# Side-chain replacements in a nanobody directed at FliT

The only cysteine in the target, the flagellar protein FliT from Pseudomonadota, lies near the end of a helix, on a surface that mixes leucines with glutamines and acidic residues. The binder is a nanobody of 121 residues. Nothing here has been assayed: all structures and effects on binding are model predictions.

Target sequence: MLHDRSALRVIADLLRSTGHLTEQVGSALCQDVETATRNLTLLQDIDLLAQRQVAIAEILESEDMAQSLANSRLEWIASAYRPANDAGGTASAQSA

Starting nanobody: QVQLVESGGGMVQPGGSLRLSCAASGFTFASRPASWVRRAPGKGPEWVSVIAPGIGVTSYADSVEGRFTISRDNAKNTLYLQMNSLKPEDTALYYCARHEKEDDETLKTYWGQGTQVTVSS

Here is the predicted structure of the unmutated complex.
Amino acid sequence: MLHDRSALRVIADLLRSTGHLTEQVGSALCQDVETATRNLTLLQDIDLLAQRQVAIAEILESEDMAQSLANSRLEWIASAYRPANDAGGTASAQSA
Amino acid sequence: QVQLVESGGGMVQPGGSLRLSCAASGFTFASRPASWVRRAPGKGPEWVSVIAPGIGVTSYADSVEGRFTISRDNAKNTLYLQMNSLKPEDTALYYCARHEKEDDETLKTYWGQGTQVTVSS
């Protein structure tokens, strides 16, 4: 169990590094206003992807992954796990 | 119902400063790109600045870079434009905008009513 948590921490750190790379791609699209305005929908997608990567990393590090999954602020995550946790109303706050 | 309300415009002398605000209701700024766009008399719209969602990387038109700063206060759900070293050519009606990707992958932009900035001696 403790050995598994050490491996989970390494995996979470690797996932965070991919999240930082995702953020770097978004930053490149903002290098000038013309590029940013041509890619407004992509900026939204890139941010959502980075959020998902960080959120999953946080879950992997948590003491209670089932609780963390059910209580995730990202509906994409919480809905994937919903039947295993009766904490209805924990849906993601990521709205319009 | 989504609403954006700009404020902070007015008259200022060249070299002066103004801070524009854009308060949002019905959605949050943090999760979507937001921008300031201006329309000078007799001209078409000019994109002034964009702030990305999330960590909020910013971009600026060359004409305002180094003088203007876009920022976002997520707790107040408000977008700002700090304008320093103002020039007569900055005179325009300034609009805030929030951009959203729809389910069909199309872009929808919500606009405020605009706030007038006038820079003259």

Numbering runs sequentially along each chain and follows no antibody scheme. Target residues are labelled FliT, and all others belong to the nanobody. Each variant is compared with the working design, the best one up to that point.

All three binding loops reach the target in the starting model. In CDR1, Arg32 hydrogen-bonds to FliT Gln44. In CDR2, Val57 and Ser59 rest against FliT Cys30. In CDR3, Lys101 forms a salt bridge with FliT Asp45, while His99 and Leu107 join Pro33 of CDR1 around FliT Leu40.

1. With leucine in place of Ala52, predicted binding appears diminished. This CDR2 alanine only grazes FliT Cys30, and the variant cannot be placed reliably on the target. A branched, larger side chain may need more room than the position offers.

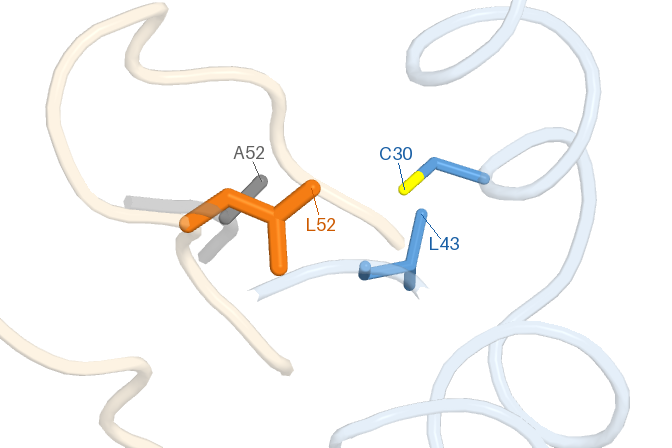
Leucine (orange) in place of Ala52 (gray), with FliT Cys30 and Leu43 (blue). The close-ups each come from a single predicted structure, whose polar contacts are dashed; the text goes by what most predictions agree on, which may be fewer bonds.

2. This variant has histidine in place of Ser31, tyrosine in place of Ser59, valine in place of His99 and serine in place of Leu107. The predicted verdict is a loss. No dependable complex emerges. Shrinking two side chains that cover FliT Leu40 could be responsible, as could adding a ring beside FliT Cys30 and Asp32.

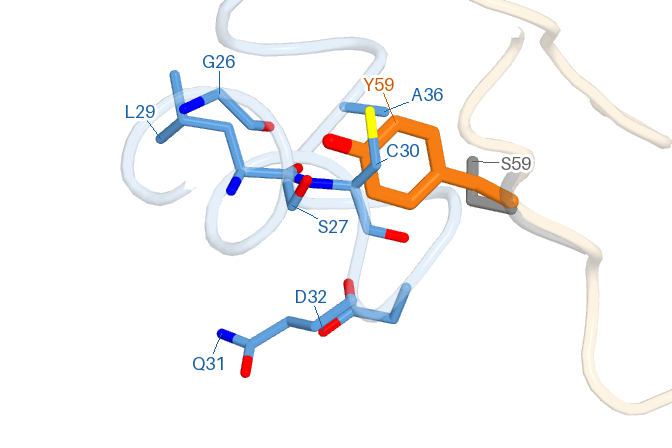
Tyrosine in place of Ser59, overlaid on the earlier pose, with FliT Cys30, Gln31 and Asp32.

3. For tryptophan in place of Val50, glutamine in place of Lys101 and histidine in place of Glu105, the computed consequence for complex formation is a loss. The variant's orientation is uncertain. Removing Glu105 should ease repulsion from FliT Asp45, but glutamine cannot keep the salt bridge to that residue, and tryptophan may crowd FliT Ala36.

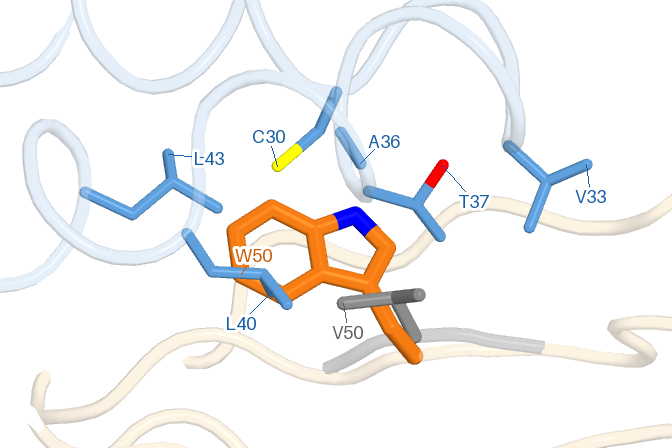
Tryptophan in place of Val50, overlaid on the earlier pose, with FliT Val33, Ala36 and Leu40.

4. With tyrosine in place of Gly54, modelled binding is essentially unaffected. The new CDR2 ring lies against FliT Ala50, Gln51 and Val54, and the backbones of residues 54 and 55 hydrogen-bond to FliT Asp47. However, Arg32 loses its hydrogen bond to FliT Gln44, and Pro33 and Pro53 leave FliT Leu40 and Leu43, respectively. Gains and losses may cancel, and the replacement is not kept.

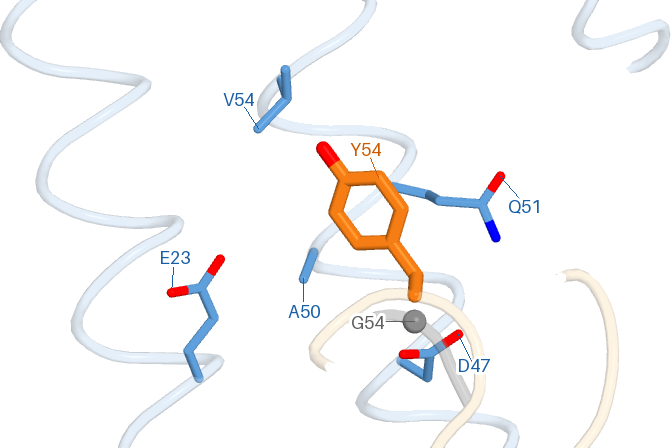
Tyrosine in place of Gly54, with FliT Asp47, Ala50, Gln51 and Val54.

5. Valine in place of Ala52, alanine in place of Val57, isoleucine in place of His99 and proline in place of Glu100 are evaluated together, and the prediction is unfavorable. Without a reliable structure the cause stays open. Alanine offers less surface to FliT Ser27 and Cys30 than Val57 does, and proline may distort CDR3.

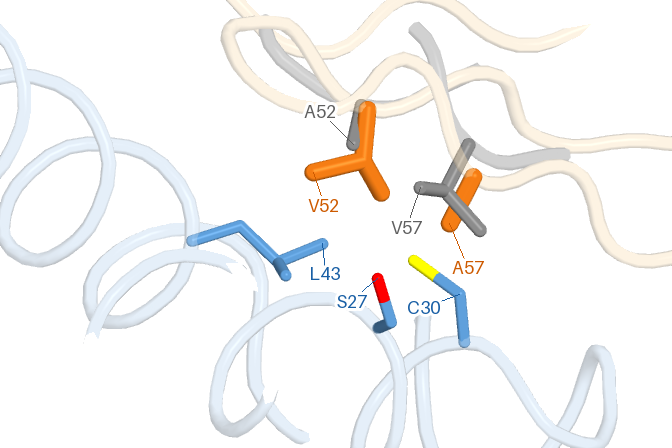
Alanine in place of Val57 and valine in place of Ala52, overlaid on the earlier pose, with FliT Ser27, Cys30 and Leu43.

6. With isoleucine in place of His99 as the sole replacement, predicted binding appears diminished. Histidine sits against FliT Leu40, which would seem a suitable partner for isoleucine, yet the variant finds no clear binding position. The contacts do not explain this result.

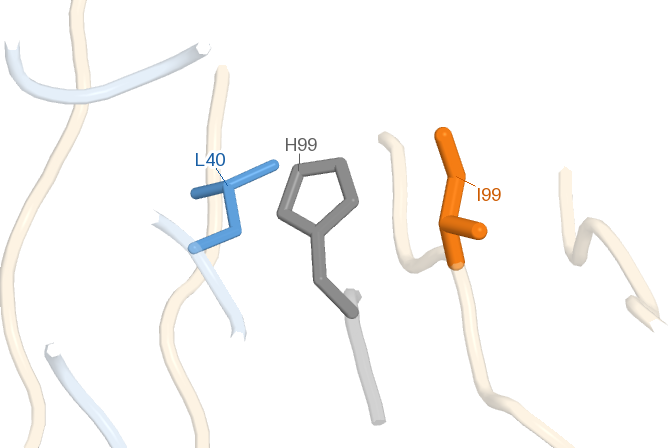
Isoleucine in place of His99, overlaid on the earlier pose, with FliT Leu40.

7. Serine in place of Ala52 is tried alone, and the predicted verdict is a loss. The replacement adds just a hydroxyl near FliT Cys30. Burying that group without a partner could be costly, although the modelled complex is too uncertain to show this.

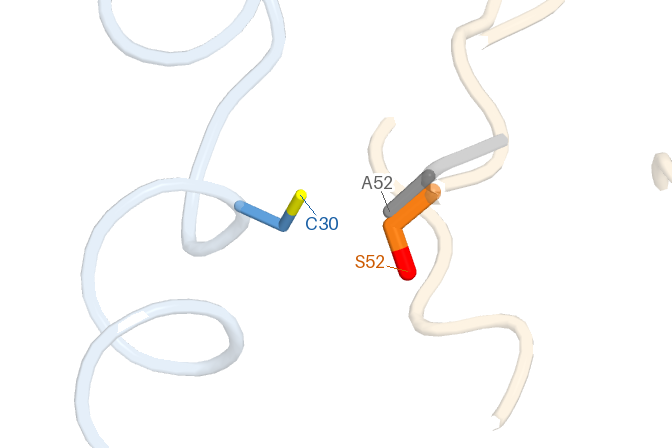
Serine in place of Ala52, with FliT Cys30.

8. For asparagine in place of Phe27, threonine in place of Pro53, histidine in place of Glu100 and tryptophan in place of Leu107, the expected consequence for binding is a loss. In the working design, Pro53 meets FliT Leu43 and Asp47, and Leu107 meets FliT Leu40 and Thr41. Either patch may be disturbed, but the new contacts cannot be established.

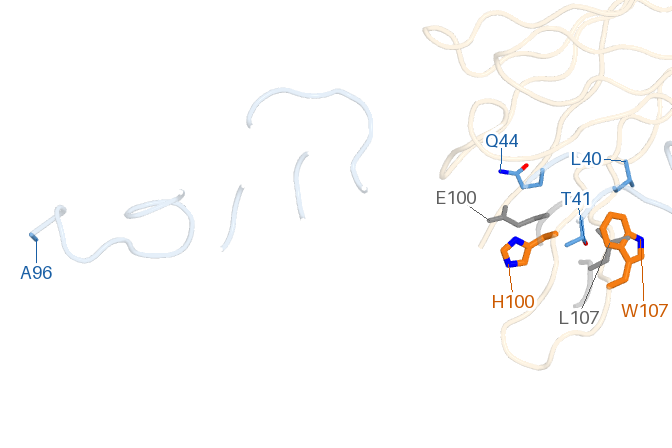
Tryptophan in place of Leu107 and histidine in place of Glu100, with FliT Leu40, Thr41 and Gln44.

9. With tyrosine in place of Arg32, leucine in place of Pro33, isoleucine in place of His99 and aspartate in place of Glu100, predicted binding is about the same. Leu33 lies along FliT Leu43, Gln44 and Asp47, and its backbone hydrogen-bonds to that glutamine, perhaps making up for the bond lost with Arg32. Ile99 retains contact with FliT Leu40 in this setting. The starting sequence remains the working design.

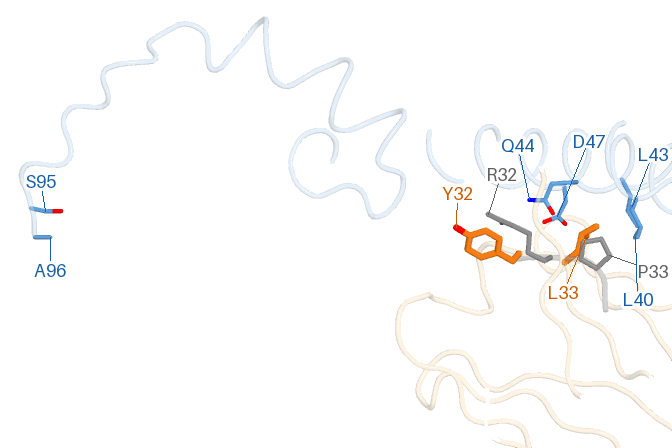
Leucine in place of Pro33 and tyrosine in place of Arg32, with FliT Leu40, Leu43, Gln44 and Asp47.

10. Tyrosine in place of Pro53 is evaluated, and the computed effect on binding is unfavorable. Proline fits against FliT Leu43 and Asp47, whereas the variant has no well-defined placement. A compact residue that restrains the backbone may suit this part of CDR2 better than a large aromatic one.

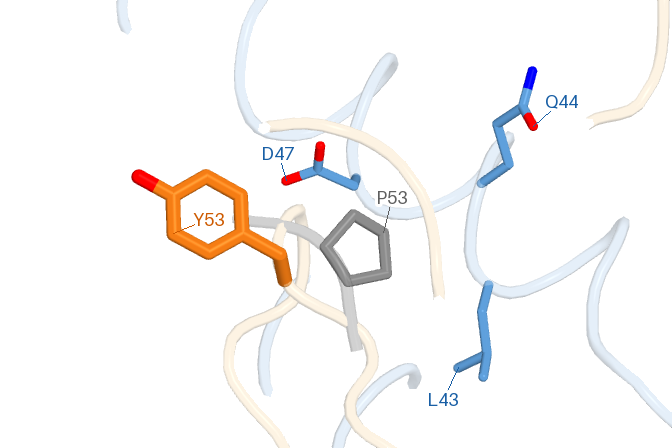
Tyrosine in place of Pro53, overlaid on the earlier pose, with FliT Leu43, Gln44 and Asp47.

11. With leucine in place of Pro33, leucine in place of Val57 and glycine in place of Asp103, predicted binding appears greatly enhanced. Where proline meets only FliT Leu40, Leu33 also covers FliT Leu43 and Gln44. Its backbone, which has the amide hydrogen that proline lacks, hydrogen-bonds to that glutamine. Leu57 keeps the contacts with FliT Ser27 and Cys30, and Gly103 makes no steady contact. Elsewhere, backbone hydrogen bonds form to FliT Asp47 and Gln51, while Arg32 and Lys101 lose their bonds to FliT Gln44. Broader nonpolar packing plausibly helps, but no replacement is isolated. All three enter the working design.

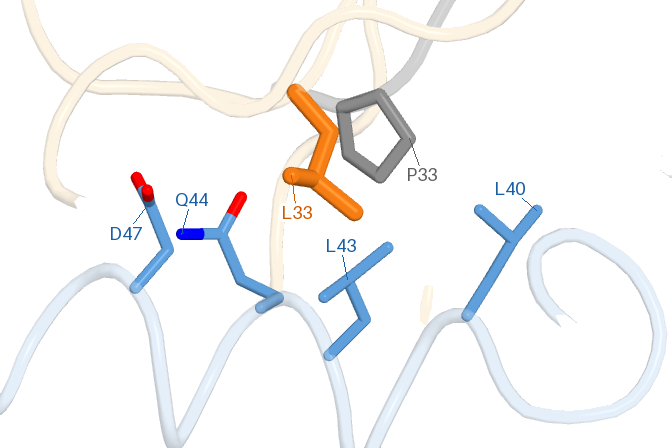
Leucine in place of Pro33, with FliT Leu40, Leu43, Gln44 and Asp47.

12. This variant has valine in place of Leu33, tyrosine in place of Leu57 and phenylalanine in place of Thr58. The predicted verdict is a large loss. The shorter Val33 touches FliT Asp47 but no longer reaches FliT Leu40. Tyr57 gives up FliT Ser27 while hydrogen-bonding to the backbone of FliT Cys30 and Asp32, and Phe58 finds no lasting partner. The lost packing may outweigh the new polar contacts.

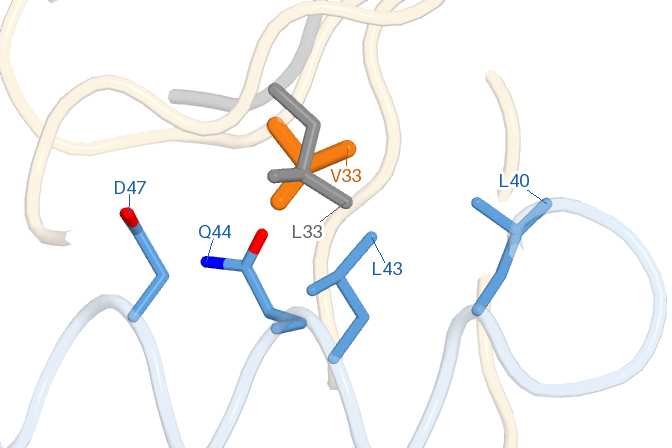
Valine in place of Leu33, with FliT Leu40, Leu43, Gln44 and Asp47.

13. For tyrosine in place of Arg32, isoleucine in place of Leu33, valine in place of Ala52 and asparagine in place of Leu107, the modelled consequence for complex formation is a loss. Ile33 keeps leucine's packing partners but not the backbone hydrogen bond to FliT Gln44. Asn107 trades nonpolar contact with FliT Leu40 for a hydrogen bond to FliT Thr41. These changes may cost more than Val52 gains by reaching FliT Leu43.

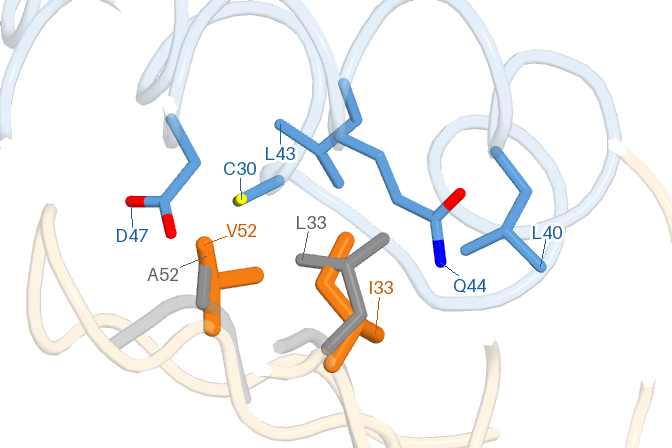
Isoleucine in place of Leu33 and valine in place of Ala52, with FliT Leu40, Leu43, Gln44 and Asp47.

14. With aspartate in place of Ser31, lysine in place of both Arg32 and Leu33, and glutamine in place of Ile55, predicted binding is far worse. No trustworthy arrangement is found. A charge facing FliT Leu40 and Leu43 is a likely liability, and glutamine may not reproduce the fit of Ile55 against FliT Glu23 and Gly26.

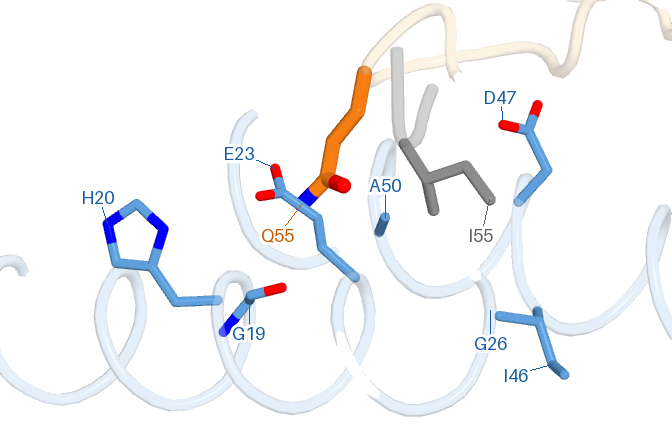
Glutamine in place of Ile55, overlaid on the earlier pose, with FliT Glu23, Gly26 and Asp47.

15. Phenylalanine in place of Arg32, aspartate in place of Ser59 and proline in place of His99 are evaluated together, and the prediction is strongly unfavorable. The binding geometry is unresolved. Asp59 would bring a negative charge beside FliT Asp32, and proline could bend CDR3 where it meets FliT Leu40.

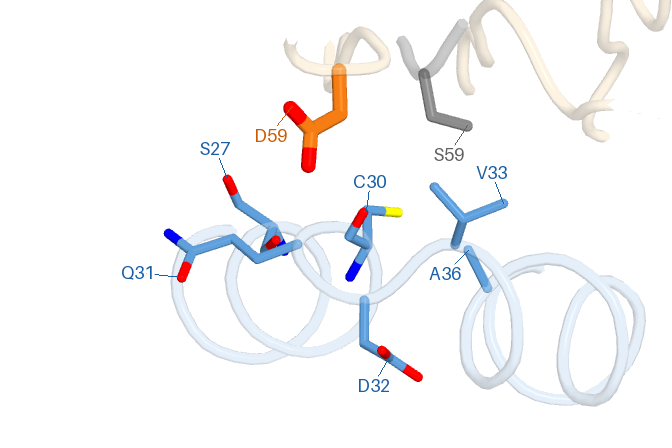
Aspartate in place of Ser59, with FliT Cys30, Asp32 and Val33.

16. With serine in place of Ala52, tyrosine in place of Gly54, isoleucine in place of His99 and proline in place of Asp104, predicted binding appears enhanced. Ser52 adds a hydrogen bond to FliT Asp47, and Tyr54 spreads over FliT Ala50, Gln51 and Val54. Ile99 stays against FliT Leu40, Pro104 brushes FliT Thr41, and Ser31 and Leu33 lose their backbone hydrogen bonds. Tried singly in the starting sequence, Ser52 and Ile99 are unfavorable and Tyr54 is neutral, so their value may depend on the surrounding residues, or Pro104 may contribute. All four are carried forward.

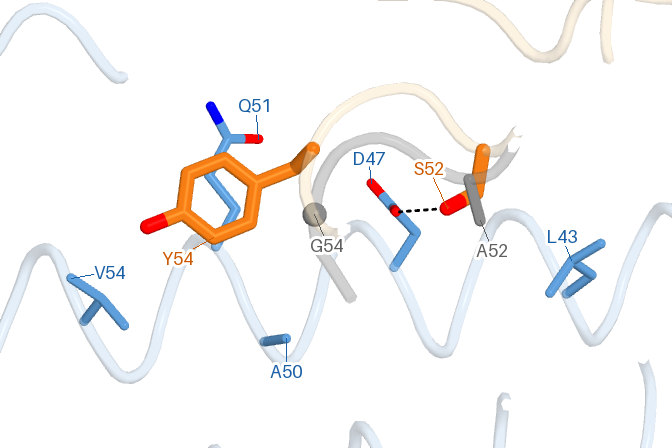
Tyrosine in place of Gly54 and serine in place of Ala52, with FliT Asp47, Ala50, Gln51 and Val54.

17. Aspartate in place of Glu100 is tried alone, and the predicted verdict is a gain. Neither side chain touches the target steadily, so direct contacts do not explain it. The neighboring Lys101 gains contact with FliT Gln44 while Leu57 leaves FliT Cys30, which suggests an indirect adjustment of the loops. Asp100 joins the working design.

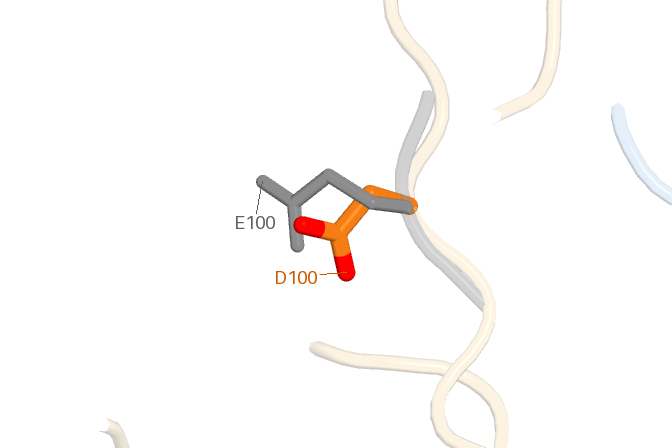
Aspartate in place of Glu100, with no FliT residue close enough to be drawn.

18. For methionine in place of Tyr54, the computed consequence for binding is a large loss. The backbone hydrogen bond to FliT Asp47 and the contact with FliT Gln51 persist, but the side chain leaves FliT Ala50 for the aspartate. Lys101 also loses contact with FliT Gln44. A broad, rigid ring probably covers this helix surface better than a flexible chain.

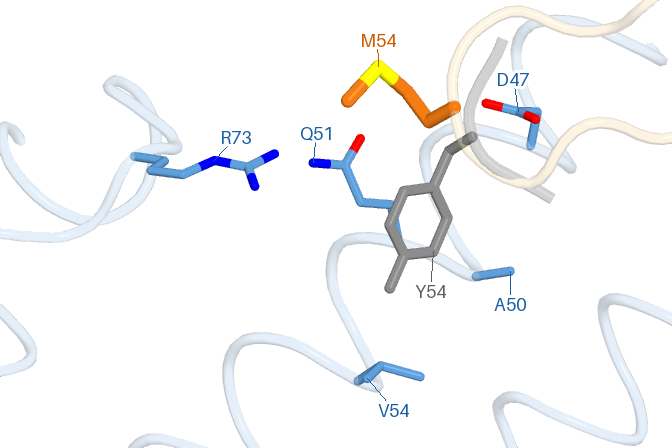
Methionine in place of Tyr54, with FliT Asp47, Ala50, Gln51 and Val54.

The best design overall is variant 17, which has a confidently modelled interface and is predicted to bind far better than the starting nanobody. It carries Leu33, Ser52, Tyr54, Leu57, Ile99, Asp100, Gly103 and Pro104.

Final sequence: QVQLVESGGGMVQPGGSLRLSCAASGFTFASRLASWVRRAPGKGPEWVSVISPYIGLTSYADSVEGRFTISRDNAKNTLYLQMNSLKPEDTALYYCARIDKEGPETLKTYWGQGTQVTVSS

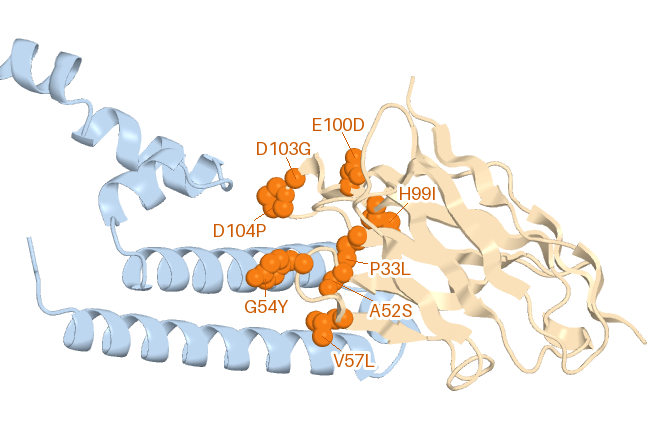
The whole final complex, with FliT in pale blue, the nanobody in pale orange and side chains that differ from the start as orange spheres.

The predictions favor aliphatic side chains around FliT Leu40, supplied by Leu33, Ile99 and Leu107, with Leu33 extending to FliT Leu43 and Gln44. Around FliT Asp47 they favor a small hydrogen-bond donor at position 52, proline at 53 and backbone hydrogen bonds from Tyr54 and Ile55, with the tyrosine ring over FliT Ala50 and Gln51. Leu57, Ser59 and the framework residue Trp47 cover the region around FliT Cys30, and Lys101 provides a positive partner for FliT Asp45. Single replacements support proline over tyrosine at 53, tyrosine over methionine at 54 and aspartate over glutamate at 100. The other new residues are favored only in combination.

The predictions argue against bulky side chains at positions 52 and 53. Less certainly, because these changes come in groups, they also disfavor a shorter or charged residue at 33, a polar one at 55 or 107, an acidic or large one at 59, and removal of the positive charge at 101.